User: The target is an acylphosphatase from Methanosarcinaceae: MTTEETVRAKIFVSGRVQGVGFRRFAKNAAERFGVDCNPINLRDGRVFVLAEGRQESLELLINELRKGPTFAHVEYVDVTFEKALGNVYELS

The starting antibody Fv is: VH: EVTLKESGPALVKPTQTLTLTCTFSGFSLNISKLSFGWIRQPPGKALEWLANILLNGGKLYNPSLKNRLTISKDTSKNQVVLTMTNMDPVDTATYYCARIFVDAFDVWGQGTMVTVSS VL: DIQMTQSPSSLSASVGDRVTITCLASEDINEELAWYQQKPGKAPKLLIYAADILENGVPSRFSGSGSGTDYTLTISSLQPEDFATYYCQQSYSDSDTFGGGTKVEIK

Where does it sit on the target?

Model: It covers a strand surface that includes target K10, F12, F48 and L50, and a loop carrying target R43 and D44. Every structure and outcome here is predicted, and none is measured. Numbering runs sequentially along each chain. Antibody residues are marked VH or VL, and unmarked residues are the target's.

User: Taking the start as the current lead, does VH S35Y/VL N56R do anything to binding?

Model: Yes, it greatly weakens predicted binding. VH S35 only grazes D44, while VL N56 rests against E82. The edited antibody has no reliable placement, so its contacts cannot be read. Tyrosine may crowd the space around the small serine, but either edit could be responsible.

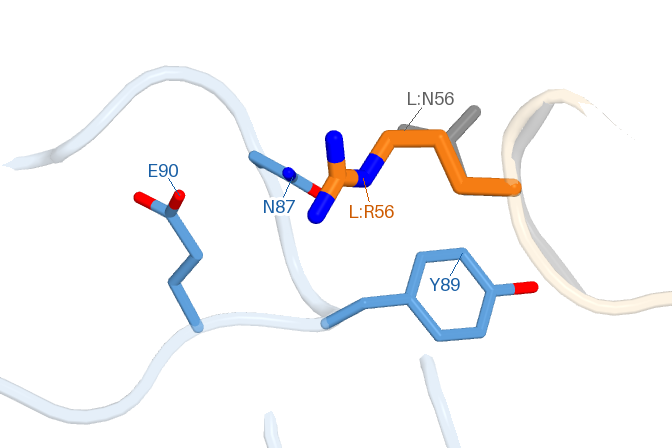
VL N56R, with the old binder overlaid on the new pose, the old side chain gray, the new one orange, and target N87, Y89 and E90 blue. Throughout, dashed lines are the polar contacts of just the one model drawn; only those that persist from model to model count as bonds in the text.

User: What's the effect of VL E55Y/D96E, in brief?

Model: Strongly negative, as predicted. VL E55 forms a salt bridge with K10, and VL D96 with R43. One edit removes a charge and the other moves a charge outward by a carbon. Either might disrupt the pairing, though the new arrangement is too uncertain to tell.

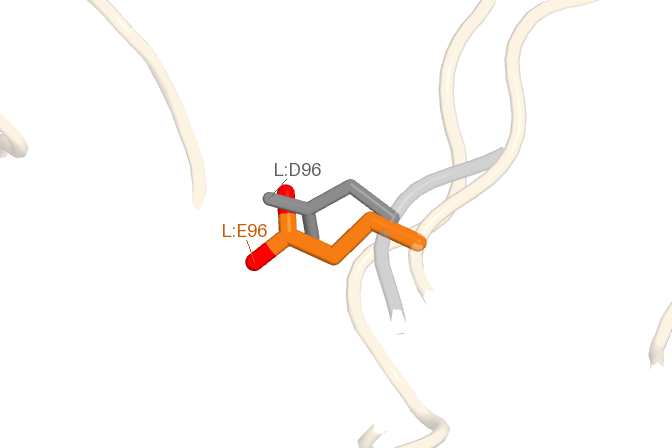
VL D96E, with the old binder overlaid on the new pose and no target residue near enough to draw.

User: Would VH L55P/D103E bind less well than the current lead?

Model: Yes, it is expected to bind far less well. VH L55 lies against D44 and R46, and VH D103 holds R43 through a salt bridge and a hydrogen bond to its backbone. No dependable complex emerges after the edits. Proline could distort CDR-H2, or glutamate could be too long for the aspartate's geometry.

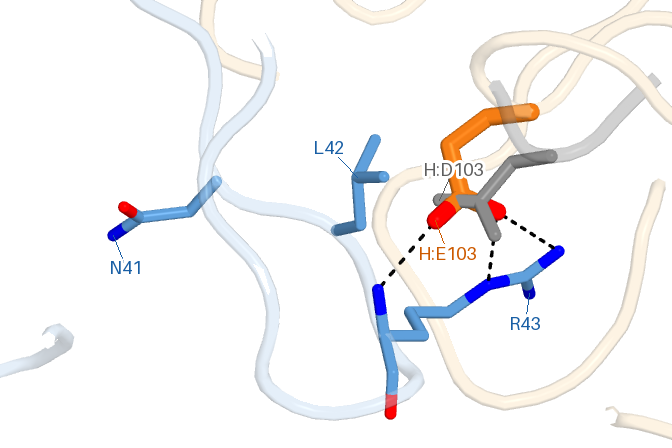
VH D103E with target N41, L42 and R43.

User: What would you expect VH N56K/VL L54T to do to binding?

Model: Probably weaken it a great deal. VH N56 hydrogen-bonds to the backbone of D44, whereas VL L54 only skims R8 and L85. Losing that hydrogen bond is a plausible cause, but the edits are not separated and the resulting pose is unreliable.

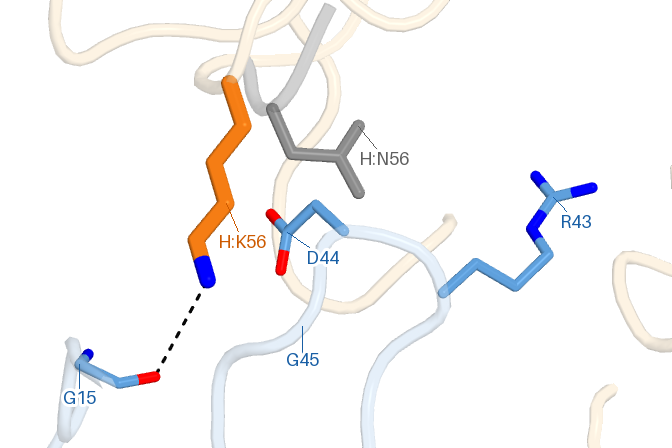
VH N56K with target G15, R43, D44 and G45.

User: Does VH F101Y cost us anything?

Model: Yes, predicted binding drops. VH F101, in CDR-H3, nestles against K10, F12 and F48, and with tyrosine the docking becomes uncertain. The added hydroxyl may be awkward to accommodate on that largely nonpolar patch in this design.

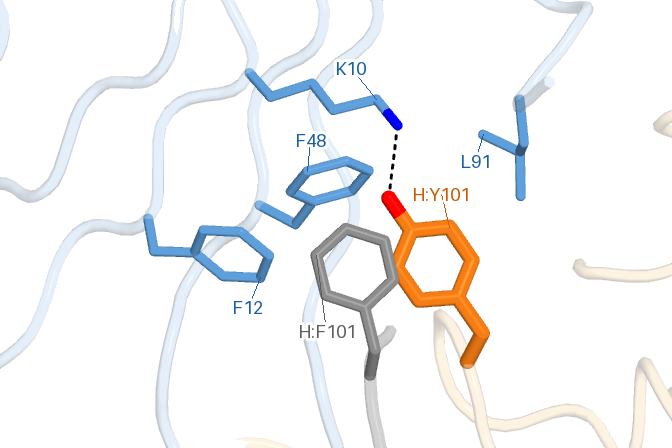
VH F101Y with target K10, F12, F48 and L91.

User: Does VL Y49A/S91T change binding at all?

Model: Yes, it is predicted to weaken it. The framework residue VL Y49 leans on F48, and VL S91 hydrogen-bonds to R43 through its own backbone. Alanine removes the ring and threonine adds a branch in CDR-L3. Lost aromatic packing is a reasonable guess, with no trustworthy new structure to confirm it.

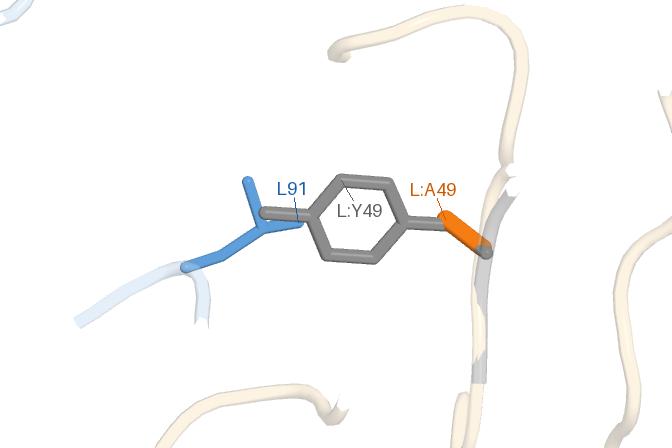
VL Y49A with target L91, the old binder overlaid on the new pose.

User: In a word or two, what's the effect of VH G58R?

Model: Strongly positive in the prediction, and this design becomes the current lead. VH G58, in CDR-H2, has no lasting target contact, but arginine reaches the backbone of R43 and hydrogen-bonds to it. VH L60 also settles against R43, and VH D103 against L42. The long side chain seems to tighten the fit around the loop, and bonding to the backbone may explain how one arginine suits another despite their like charges.

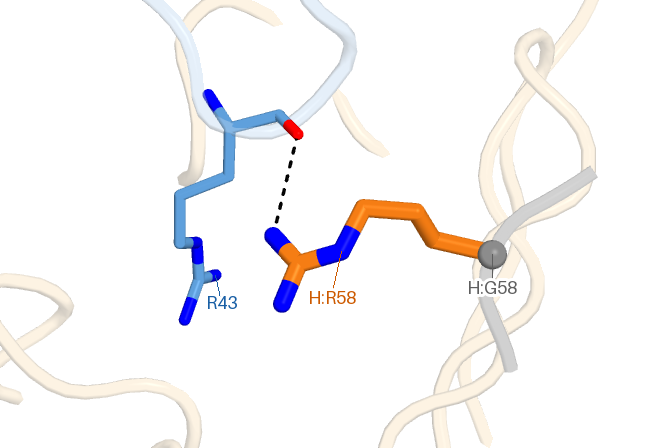
VH G58R with target R43.

User: Would VH L55A/D103W bind less well than the current lead?

Model: Yes, far less well by prediction. Alanine trims the side chain that VH L55 lays against D44 and R46. Tryptophan replaces the charge that pairs VH D103 with R43 by a bulky ring. Both changes could loosen the hold on the loop, and no clear binding mode remains.

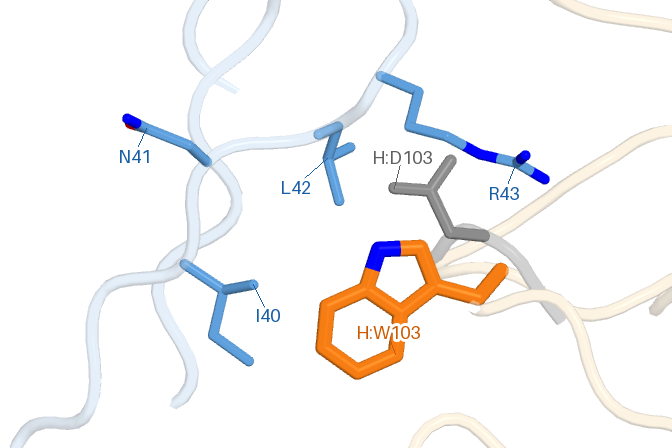
VH D103W with target I40, N41, L42 and R43.

User: What should VH F101Y/VL S91N do to binding, if anything?

Model: It is expected to strengthen it, and both edits join the current lead. VH Y101 keeps the contact with F12 but gives up K10 and F48. VL S91 only brushes R43 in the preceding lead, whereas VL N91 hydrogen-bonds to it through its backbone. VL N56 also gains a hydrogen bond to K10. Since VH F101Y alone hurts the starting design, the gain may come from VL S91N or from the tyrosine's changed surroundings.

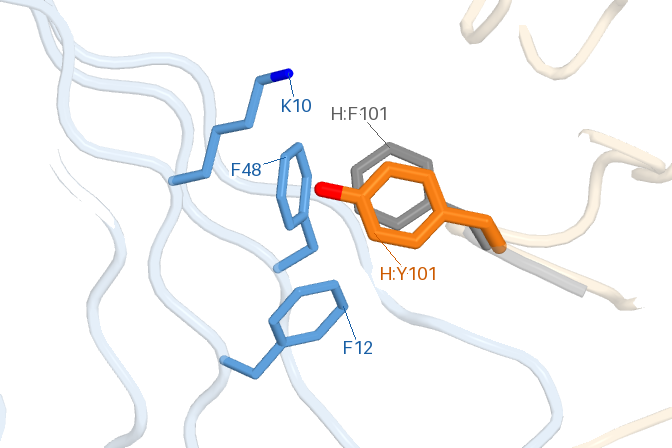
VH F101Y with target K10, F12 and F48.

User: Is there a binding cost to VH Y101E/VL N56S?

Model: No, computed binding is about the same, and the current lead stays. VH E101 still touches F12 and adds a salt bridge with K10. VL S56 lacks the asparagine's hydrogen bonds to K10 and E82, and VH L60 leaves R43. The gain and the losses may cancel.

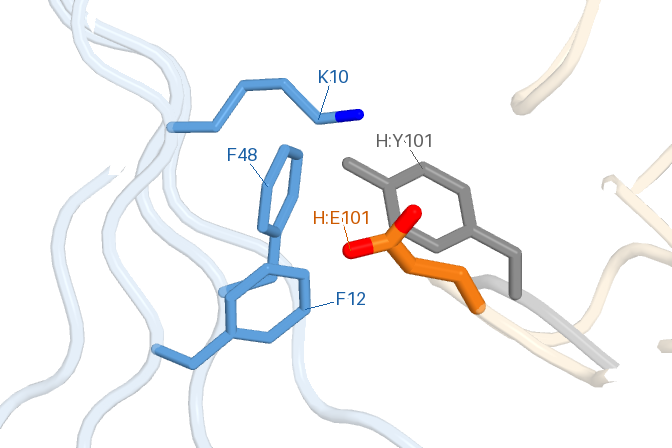
VH Y101E with target K10, F12 and F48.

User: Does VL E32A/S95A do anything to binding?

Model: Yes, it strengthens predicted binding, and both edits are carried into the current lead. VL E32, in CDR-L1, hardly meets N41, and VL S95, in CDR-L3, hardly meets R43. Neither alanine makes a persistent contact, so the contacts do not explain the improvement.

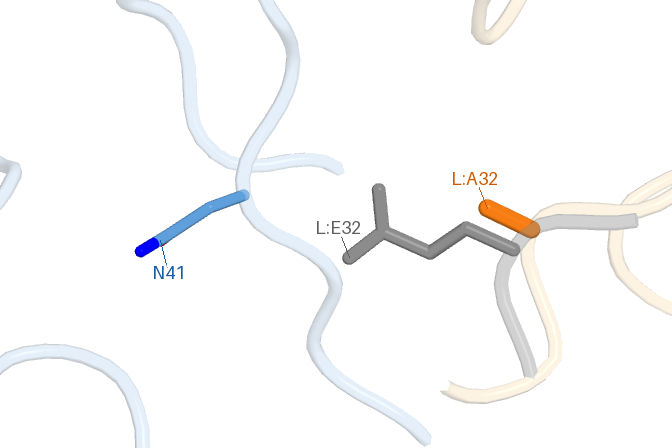
VL E32A with target N41.

User: What's the effect of VH Y101L?

Model: Negative, according to the prediction. Leucine still lies against F12, but VH L60 loses R43 and VL N56 loses its hydrogen bonds to K10 and E82. This position may influence how the whole Fv is seated, so a nonpolar contact with F12 does not seem sufficient.

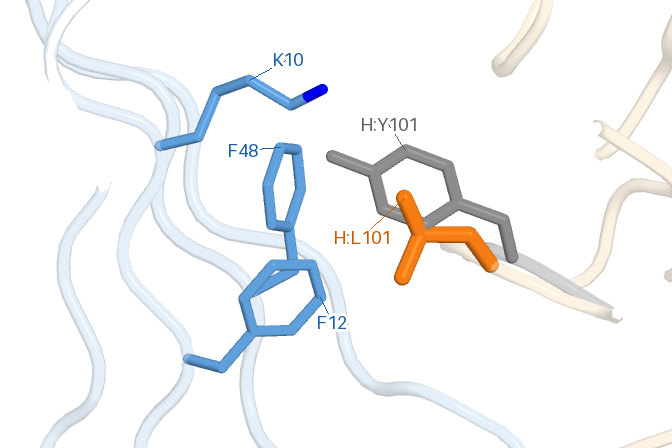
VH Y101L with target K10, F12 and F48.

User: Would VH N52W/L55D bind less well than the current lead?

Model: Yes, modelled binding is much weaker. VH N52 sits at the fringe of R43, where tryptophan may not fit. VH L55 covers D44 and R46, and aspartate there would offer less packing surface and might repel D44. The new complex is too poorly defined to distinguish these explanations.

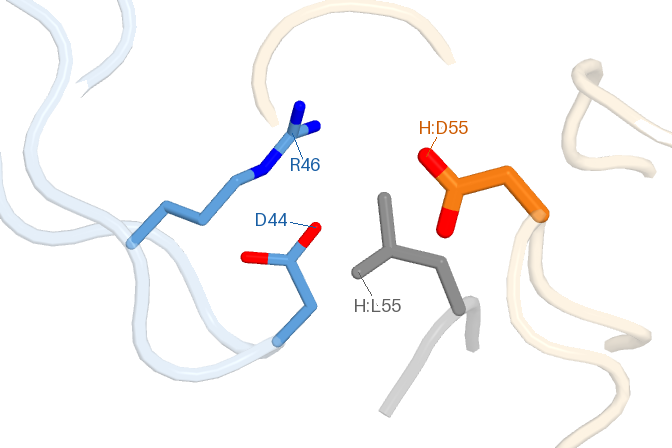
VH L55D with target D44 and R46.

User: What would you expect from VH N56L/Y101K?

Model: Much weaker binding is predicted. A leucine side chain cannot reproduce the hydrogen bond from VH N56 to the D44 backbone. Lysine replaces the ring on F12 with a positive charge that could repel K10. Either may contribute, and the antibody finds no convincing position.

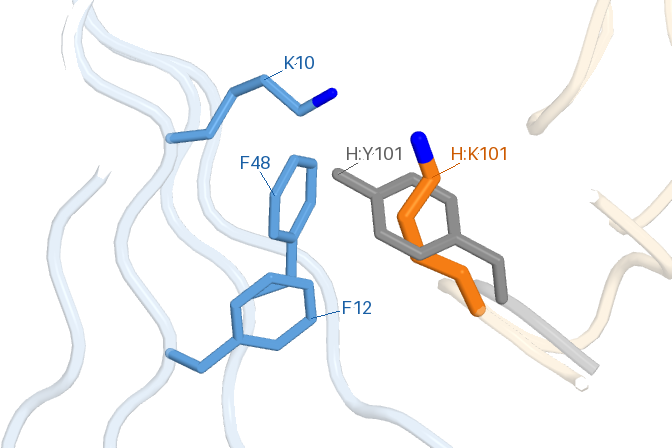
VH Y101K with target K10, F12 and F48.

User: Does VH R58Q/VL D96W cost us anything?

Model: Yes, a great deal of predicted binding. The VH R58 hydrogen bond and VL D96 salt bridge to R43 both vanish, and the replacements scarcely reach it. VH D103 also loses its salt bridge, VH L60 its packing and VL N56 its bond to K10. R43 picks up the VL Y92 backbone and a salt bridge with VL D94, but these apparently cannot compensate.

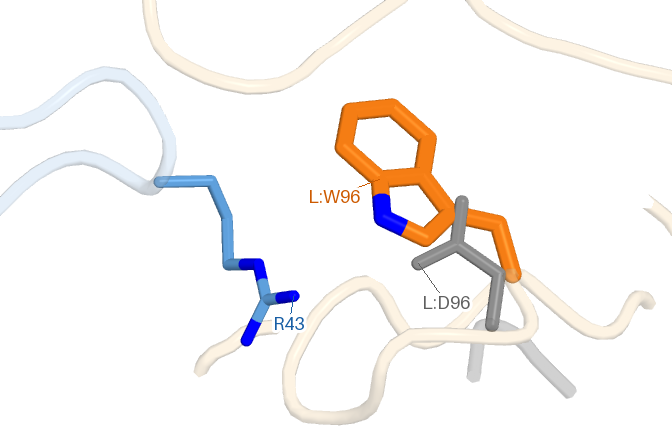
VL D96W with target R43.

User: Does VH L55R/VL N91Y affect binding at all?

Model: Yes, it sharply weakens computed binding. VH R55 still lies against D44 and R46, but brings its positive charge close to R46. VL Y91 keeps the backbone hydrogen bond to R43. Repulsion is a likely contributor, although the tyrosine's bulk could also matter.

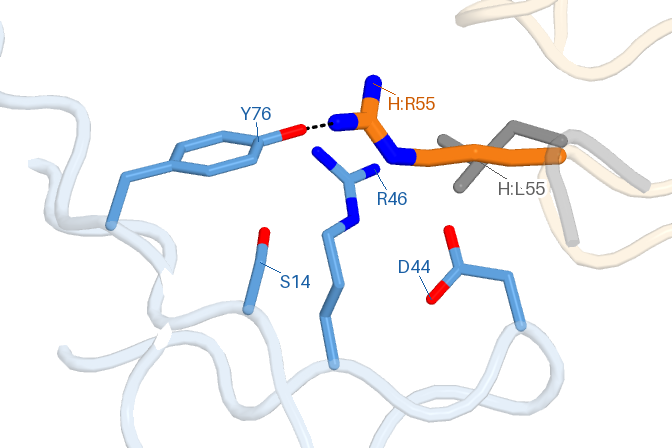
VH L55R with target S14, D44, R46 and Y76.

User: Would VL Y49T bind less well than the current lead?

Model: Yes, it is predicted to bind far less well. VL Y49 rests on F48, while threonine makes no stable contact, and VL N56 loses its bonds to K10 and E82. This single edit suggests that the framework ring both covers F48 and steadies the neighbouring CDR-L2, which also fits the result with VL Y49A/S91T.

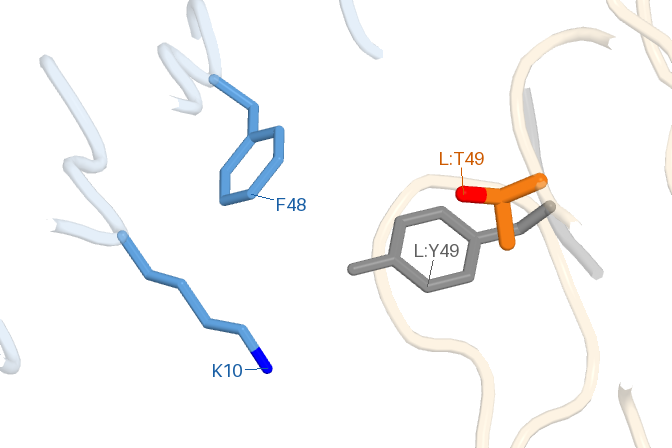
VL Y49T with target K10 and F48.

User: Which design is best overall?

Model: The one carrying VH G58R/F101Y and VL E32A/S91N/S95A. It has a confidently modelled interface and is predicted to bind far better than the start. Its sequence is: VH: EVTLKESGPALVKPTQTLTLTCTFSGFSLNISKLSFGWIRQPPGKALEWLANILLNGRKLYNPSLKNRLTISKDTSKNQVVLTMTNMDPVDTATYYCARIYVDAFDVWGQGTMVTVSS VL: DIQMTQSPSSLSASVGDRVTITCLASEDINEALAWYQQKPGKAPKLLIYAADILENGVPSRFSGSGSGTDYTLTISSLQPEDFATYYCQQNYSDADTFGGGTKVEIK

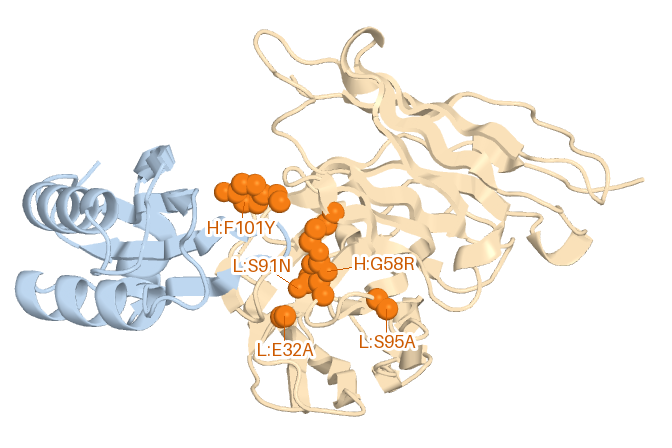
The whole final complex, with the target pale blue, the binder pale orange and the side chains that differ from the start as orange spheres.

User: What does this target want from a binder?

Model: The predictions favor surrounding R43. Aspartates at VH 103 and VL 96 pair with its charge, the backbones of VL N91 and VL S93 hydrogen-bond to it, and VH L54 and VH L60 lie against it. Arginine at VH 58, reaching the R43 backbone, gives the clearest gain. Next door, VH L55 covers D44 and R46, and VH N56 bonds to the D44 backbone.

On the strands, they favor nonpolar cover: tyrosine at VL 49 on F48, VH V102 on F12 and F48, and VL I53 on L50, with VL N56 bonding to K10 and E82. VH 101 depends on context, as tyrosine does worse than phenylalanine at the start but better than leucine in the best design. Alanines at the peripheral VL 32 and VL 95 help as a pair.

They disfavor shrinking VL Y49. Designs that replace VH L55 or VH N56, or swap either key aspartate even for glutamate, also fare much worse, though each carries a second edit that may share the blame.